Engineer: The target is a Verrucomicrobiae protein annotated as an N-methyl-D-aspartate receptor NMDAR2C subunit, or possibly one domain of it.

Its sequence: MIARPDTILSNYMQKRLISWCQEQGAGIGAAASLADELFERHEEPHRFYHHLGHIASSLAELDLHARNHALLEGAIWFHDVIYDPTRNDNETASIRWFLEKTTGWIDRSAGERISRLIQATDFRQAPEDSPEAALMVDIDLAILSAGAEEYEAYARAIRLEYRHVADEAFREGRAKVMAHFLSGPIYRTIGFLPREERARQNITHELARLANR

The starting minibinder: NYPIVRLLTIIYFDEIKEMGLSPEENKEKLEEAFEMAYEYDKEQGGTSTKEEFREEFEEILKEYLEQVEKEKQ

Here is the predicted structure of the unmutated complex.
Amino acid sequence: MIARPDTILSNYMQKRLISWCQEQGAGIGAAASLADELFERHEEPHRFYHHLGHIASSLAELDLHARNHALLEGAIWFHDVIYDPTRNDNETASIRWFLEKTTGWIDRSAGERISRLIQATDFRQAPEDSPEAALMVDIDLAILSAGAEEYEAYARAIRLEYRHVADEAFREGRAKVMAHFLSGPIYRTIGFLPREERARQNITHELARLANR
Amino acid sequence: NYPIVRLLTIIYFDEIKEMGLSPEENKEKLEEAFEMAYEYDKEQGGTSTKEEFREEFEEILKEYLEQVEKEKQ
Repeated sequence: MIARPDTILSNYMQKRLISWCQEQGAGIGAAASLADELFERHEEPHRFYHHLGHIASSLAELDLHARNHALLEGAIWFHDVIYDPTRNDNETASIRWFLEKTTGWIDRSAGERISRLIQATDFRQAPEDSPEAALMVDIDLAILSAGAEEYEAYARAIRLEYRHVADEAFREGRAKVMAHFLSGPIYRTIGFLPREERARQNITHELARLANR
Repeated sequence: NYPIVRLLTIIYFDEIKEMGLSPEENKEKLEEAFEMAYEYDKEQGGTSTKEEFREEFEEILKEYLEQVEKEKQ
């Protein structure tokens, strides 16, 4: 008898994060405490896209492209741990949270590299030029190449996260971000290149909707 | 939601593999996992036909197995 999807996902996510922490040097108590707090943050009611589902999706992409990559896994777990759509420093805040919660057990080099991978997900900054950062960014952008209905659900979820922004301002800001993605390659790693056309189609369709077409 | 299906597929494969089942029992459990994942996808608003969903489920398993084999080398 196999477990139902909701149960198996919850158990899997908890076990995986605790195991990752222990592999990085945490005692079981520190690992369990970190996992509880991380999951609680990803359950915040203002998160319509940036919740545990996004983390789970990113872990699946990691497993398909670079299974057992400890630094990328760390970056995935923590990159959205602080998420407040009214702020413009969420990545920096997430890095600070990560370093604070891992103080005392994570190796300094691992902490620095994970921090750089988290920072790479901030598209307002110059991209880091490394294979790991390219893959981290591709994983974070995997939603752009989803099927049309999943993309639309994602776009609606983003609108809901930014519900404090007036419709006109939201449409203008979102269109600028989406047009920026179209201005160059969306994906950089070999595993993601076949998904480029779908992502460009989805973004083009969203741009048309944002223009009331 | 497509990304959730990808993780569910990987999870179920690993869970079933850990059971140490015979090849026939393993096949039966994978089919049970497919059915549960398909029903979950429908509950989450998915519109794939069962045939389309099975093709995706099998493709994900193939990709995952290829990655696992590469890491053993």

What is the site like?

Analyst: It is largely helical, with hydrophobic target residues such as Leu9, Ala60 and Leu64 alongside charged ones such as Arg67 and Glu150. Every structure and outcome here is computed, with nothing measured in an assay.

Engineer: Each mutant is made from the best binder so far, the incumbent, and compared with it. If built, would valine in place of Tyr2 beat the start?

Analyst: Most likely, by a wide predicted margin, so it becomes the incumbent. Neither side chain holds a steady contact, and the binder loses some elsewhere, including Arg6's salt bridge to target Glu61. The contacts don't explain the gain.

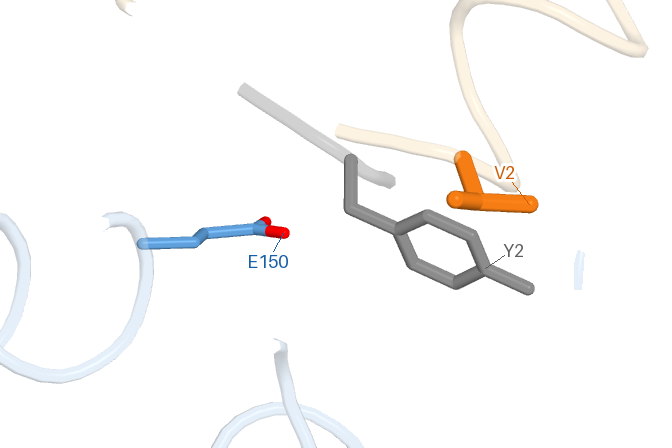
Valine (orange) in place of Tyr2 (gray), with target Glu150 (blue). Here and below, any dashes link polar atoms that lie close in one sampled model; a bond that most other predictions lack is treated as absent in the text.

Engineer: Would tyrosine in place of Leu7, with valine in place of Ile11, be a gain or a loss?

Analyst: A large predicted loss. Tyr7 keeps leucine's contacts with target Leu9 and Tyr12 and adds Met13, Ala56 and Ala60, while Val11 still meets target Ile8 and Tyr12. Touching more need not mean fitting better, though neither swap can be blamed alone.

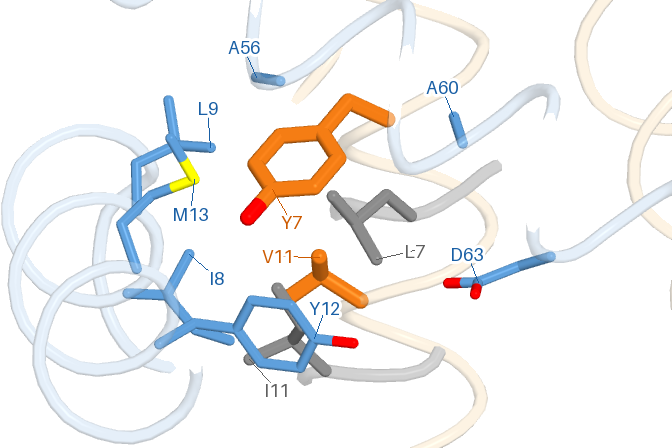
Tyrosine in place of Leu7 and valine in place of Ile11, with target Ile8, Leu9, Tyr12, Met13, Ala56 and Ala60.

Engineer: How does methionine in place of both Asn1 and Glu63 stack up?

Analyst: Ahead in predicted binding, so both swaps carry forward. Met1 gives up asparagine's hydrogen bonds to target Ser57 and Glu150. Met63 rests against target Leu64 and His65, where glutamate had no lasting contact. That packing may supply the gain, but the swaps come together.

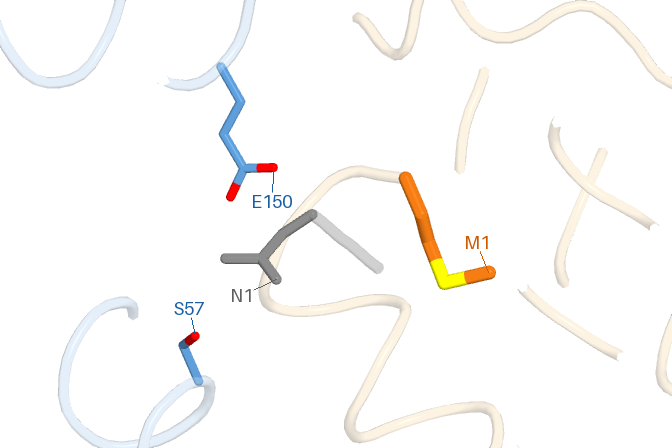
Methionine in place of Asn1, with target Ser57 and Glu150.

Engineer: Is glutamate in place of Ile11 good or bad news?

Analyst: Bad: predicted binding suffers greatly. Isoleucine lies against target Ile8 and Tyr12, and the mutant cannot be placed reliably. A charge probably sits poorly on that hydrophobic patch.

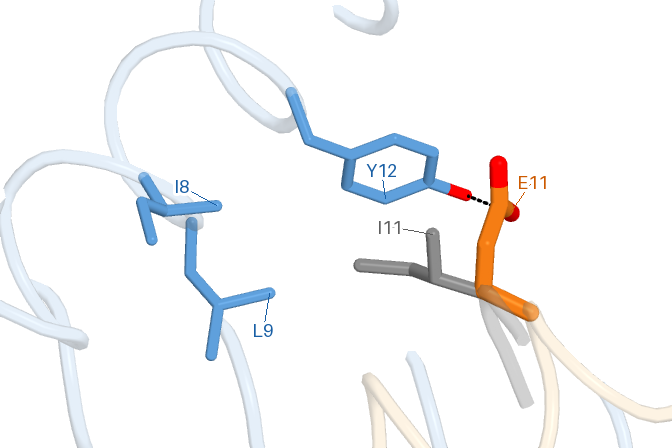
Glutamate in place of Ile11, with target Ile8, Leu9 and Tyr12.

Engineer: Does glutamate in place of Gln67 make a better binder?

Analyst: No, it is predicted to be far poorer. Glutamine packs against target Leu64, His65 and Arg67 and hydrogen-bonds to that arginine's backbone. Glutamate only grazes the arginine, perhaps because it lacks the amide's hydrogen-bond donor.

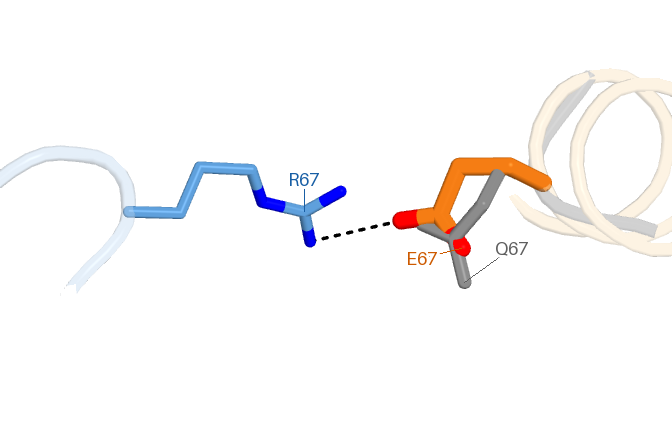
Glutamate in place of Gln67, with target Arg67 and the old binder laid onto the new pose.

Engineer: Does serine in place of Asp14 improve or worsen binding?

Analyst: It sharply worsens modelled binding. Aspartate forms a salt bridge with target Arg67, whereas uncharged serine finds no steady partner. Binder Leu7 and Ile10 also lose target Ala60, suggesting that the bridge helps seat the first helix.

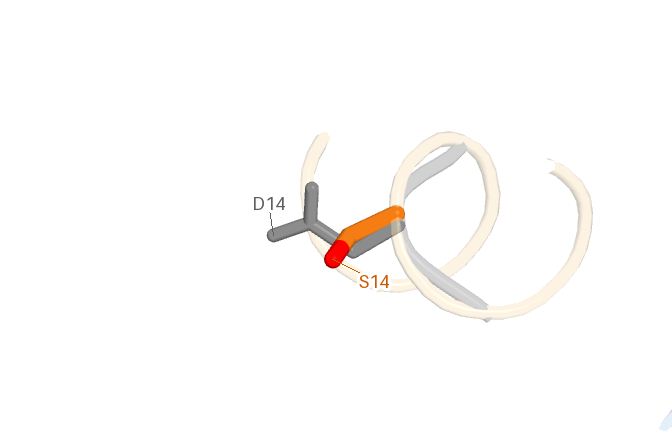
Serine in place of Asp14, with the old binder laid onto the new pose and no target residue near enough to draw.

Engineer: Would a mutant with serine in place of Ile11 and leucine in place of Met63 beat the incumbent?

Analyst: Probably not; it is expected to fall far short. Ser11 still touches target Ile8 and Tyr12, but offers little nonpolar surface. Leu63 loses methionine's hold on target Leu64 and His65, and binder Ile10 loses its packing too. Either swap could be responsible.

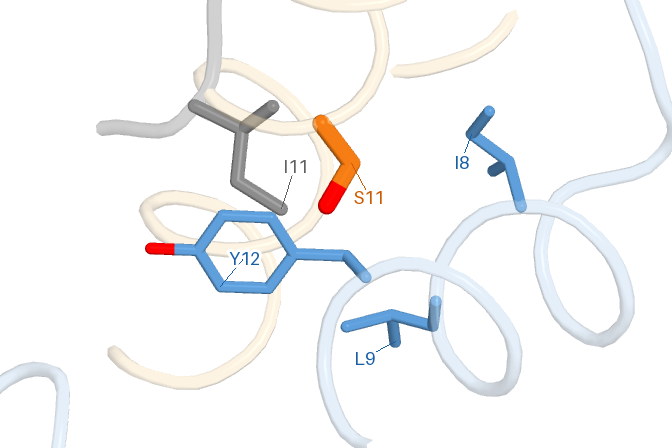
Serine in place of Ile11, with target Ile8, Leu9 and Tyr12.

Engineer: Is isoleucine in place of Leu7, with lysine in place of Glu15, a gain or a loss?

Analyst: A heavy predicted loss. Leu7 nestles against target Tyr12, Ala56 and Ala60, while Glu15 only brushes target Ala3 and Ile8. The mutant has no trustworthy bound arrangement, and the cause could be the altered branching, the reversed charge or both.

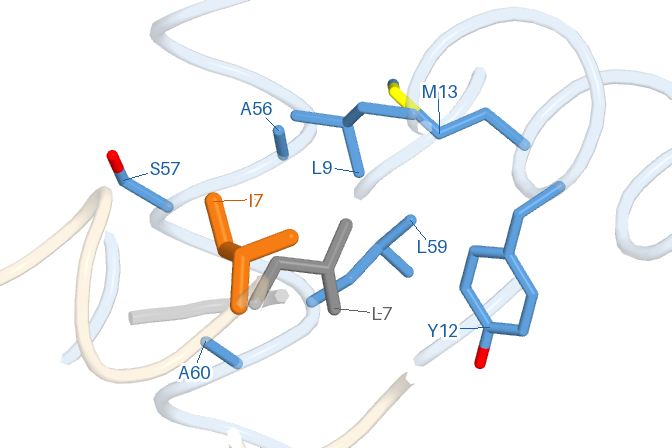
Isoleucine in place of Leu7, with target Leu9, Tyr12, Ala56 and Ala60.

Engineer: How does arginine in place of Met63 compare with the incumbent?

Analyst: Behind it in predicted binding. Arginine still packs against target Leu64 and His65, and adds hydrogen bonds to both. It also brings a positive charge near target Arg195, and repulsion may outweigh those bonds.

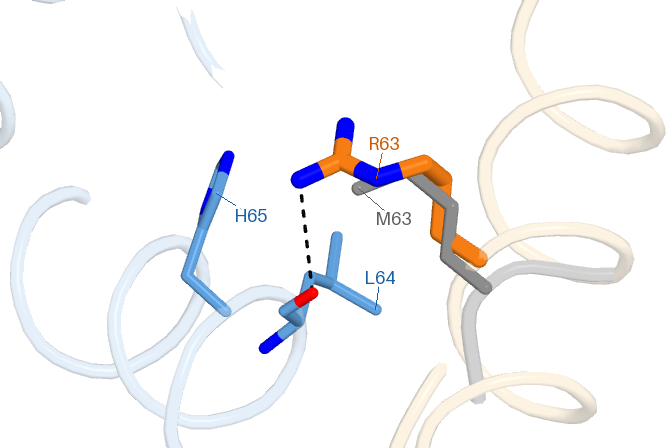
Arginine in place of Met63, with target Leu64 and His65.

Engineer: Is aspartate in place of Val68 good or bad news?

Analyst: Bad: computed binding drops steeply. Valine just skims target Arg67, and aspartate makes no stable contact despite its opposite charge. Binder Ile10 comes away from target Ala60, Asp63 and Leu64, so the harm may be indirect.

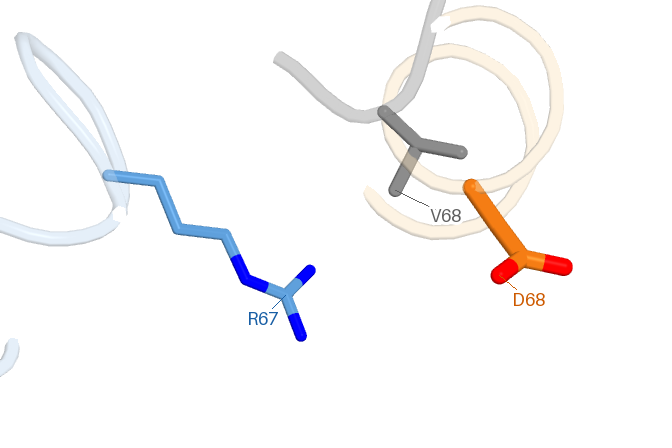
Aspartate in place of Val68, with target Arg67.

Engineer: Is the mutant with lysine in place of Thr47 a better binder?

Analyst: No, they're predicted to be on par, so the incumbent stays. Lysine in this loop keeps threonine's packing against target Glu149 but loses its hydrogen bond, which therefore seems dispensable.

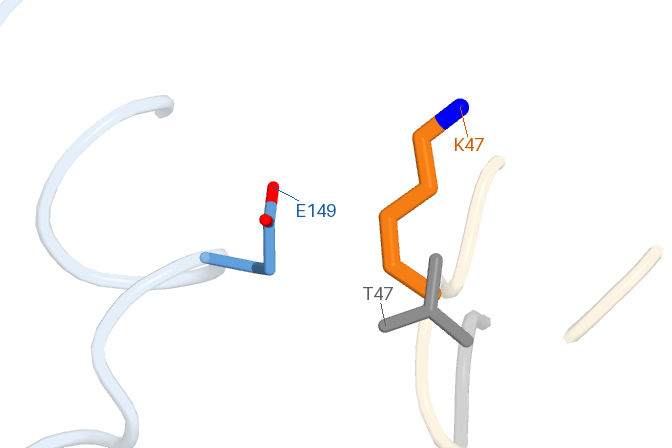
Lysine in place of Thr47, with target Glu149.

Engineer: Does valine in place of Ile10, with leucine in place of Met63, improve or worsen binding?

Analyst: It greatly worsens predicted binding. Ile10 reaches target Ala60, Asp63 and Leu64, and Met63 reaches target Leu64 and His65. Neither replacement keeps those contacts, and binder Asp14 loses its salt bridge. Shorter reach may matter at either position.

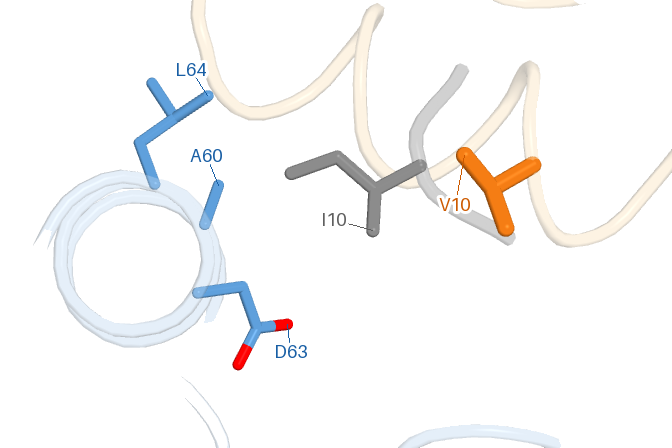
Valine in place of Ile10, with target Ala60, Asp63 and Leu64.

Engineer: Would methionine in place of Arg6, with tyrosine in place of Met63, beat the incumbent?

Analyst: Probably not; predicted binding falls far short. In the incumbent, Arg6 forms a salt bridge with target Glu150, and Met63 lies against target Leu64 and His65. The mutant's placement is uncertain, so the lost charge and the bulky ring are only possible causes.

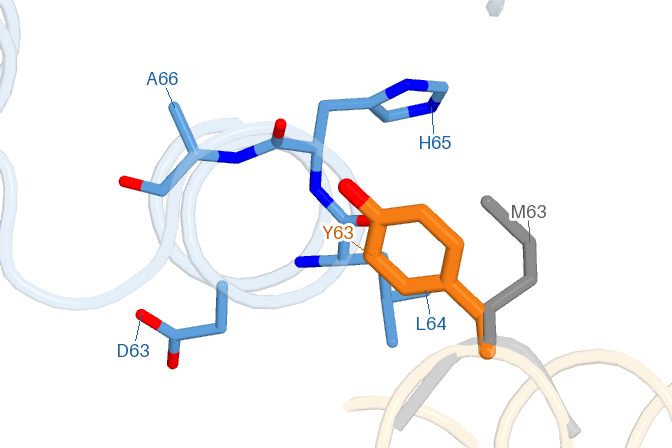
Tyrosine in place of Met63, with target Asp63, Leu64, His65 and Ala66, and the mutant laid onto the earlier design's pose.

Engineer: Would asparagine in place of Glu71 be a gain or a loss?

Analyst: Neither, as modelled, so glutamate stays. Its salt bridge to target Arg67 gives way to a hydrogen bond, and both side chains hydrogen-bond to target Asn68. A neutral polar group appears sufficient here.

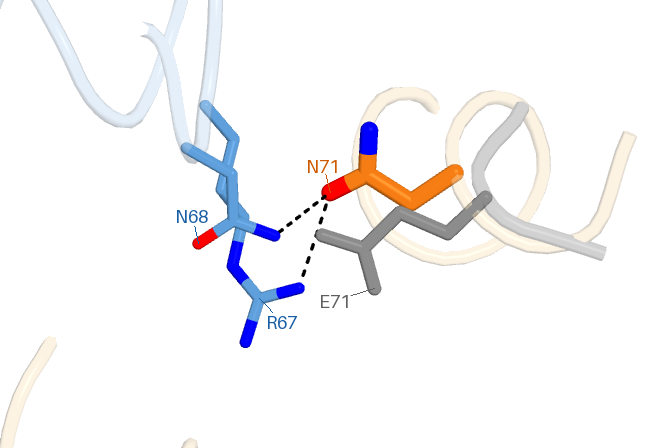
Asparagine in place of Glu71, with target Arg67 and Asn68.

Engineer: How does methionine in place of Pro3 stack up?

Analyst: Ahead in predicted binding, making it the incumbent. Proline touches only target Glu150. Methionine also reaches target Ser57, Ala142, Ile143 and Ala146, and its backbone hydrogen-bonds to Glu150. The longer side chain and the backbone NH, which proline lacks, plausibly both help.

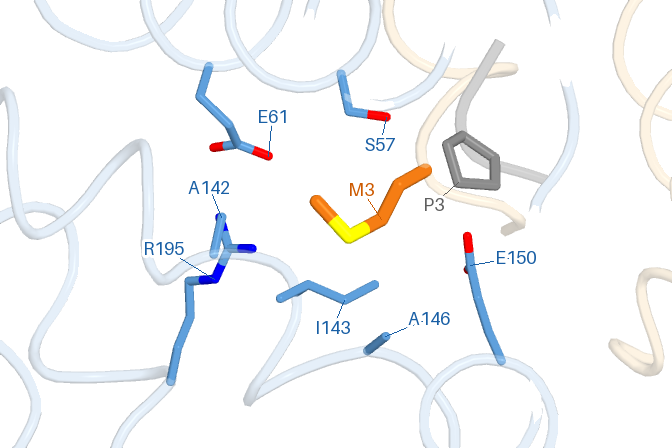
Methionine in place of Pro3, with target Ser57, Ala142, Ile143, Ala146 and Glu150.

Engineer: Is isoleucine in place of Val5, with leucine in place of Ile10, good or bad news?

Analyst: Bad: predicted binding suffers severely, and no dependable complex emerges. Val5 has no regular target contact, while Ile10 sits against target Ala60, Asp63 and Leu64. That makes the shape at position 10 the likelier cause, though it isn't isolated.

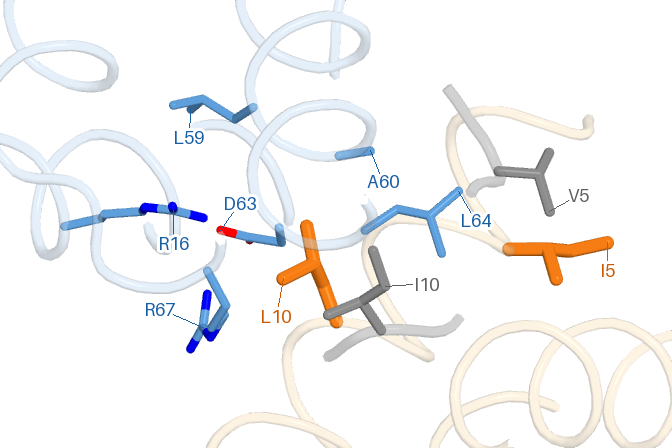
Leucine in place of Ile10 and isoleucine in place of Val5, with target Arg16, Leu59, Ala60, Asp63, Leu64 and Arg67.

Engineer: Which design is best overall?

Analyst: The one carrying Met1, Val2, Met3 and Met63, predicted to bind far better than the start.

Its sequence: MVMIVRLLTIIYFDEIKEMGLSPEENKEKLEEAFEMAYEYDKEQGGTSTKEEFREEFEEILKMYLEQVEKEKQ

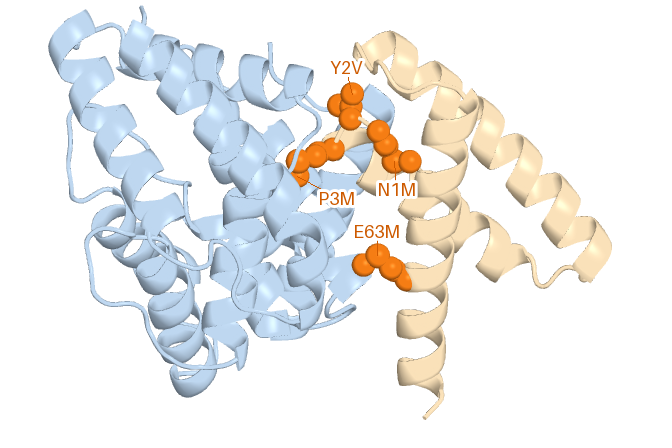
The whole final complex, with the target pale blue, the binder pale orange and side chains that differ from the start as orange spheres.

Engineer: What does this target want from a binder?

Analyst: The predictions favor a hydrophobic face on the binder's first helix. Met3 reaches the patch around target Ile143, Ile4 and Leu7 share target Leu9 and Ala56, Ile10 covers target Ala60 and Leu64, and Ile11 meets target Tyr12. Valine is preferred to tyrosine at binder position 2, for unclear reasons.

Around target Arg67, they favor a salt bridge from binder Asp14, an amide at position 67 and a polar side chain at 71. Nearby, binder Met63 offers flexible, uncharged packing against target Leu64 and His65.

They disfavor acids at binder positions 11, 67 and 68, serine at 14 and arginine at 63. Even conservative swaps at 7 and 10 look risky, although that evidence comes only from paired changes.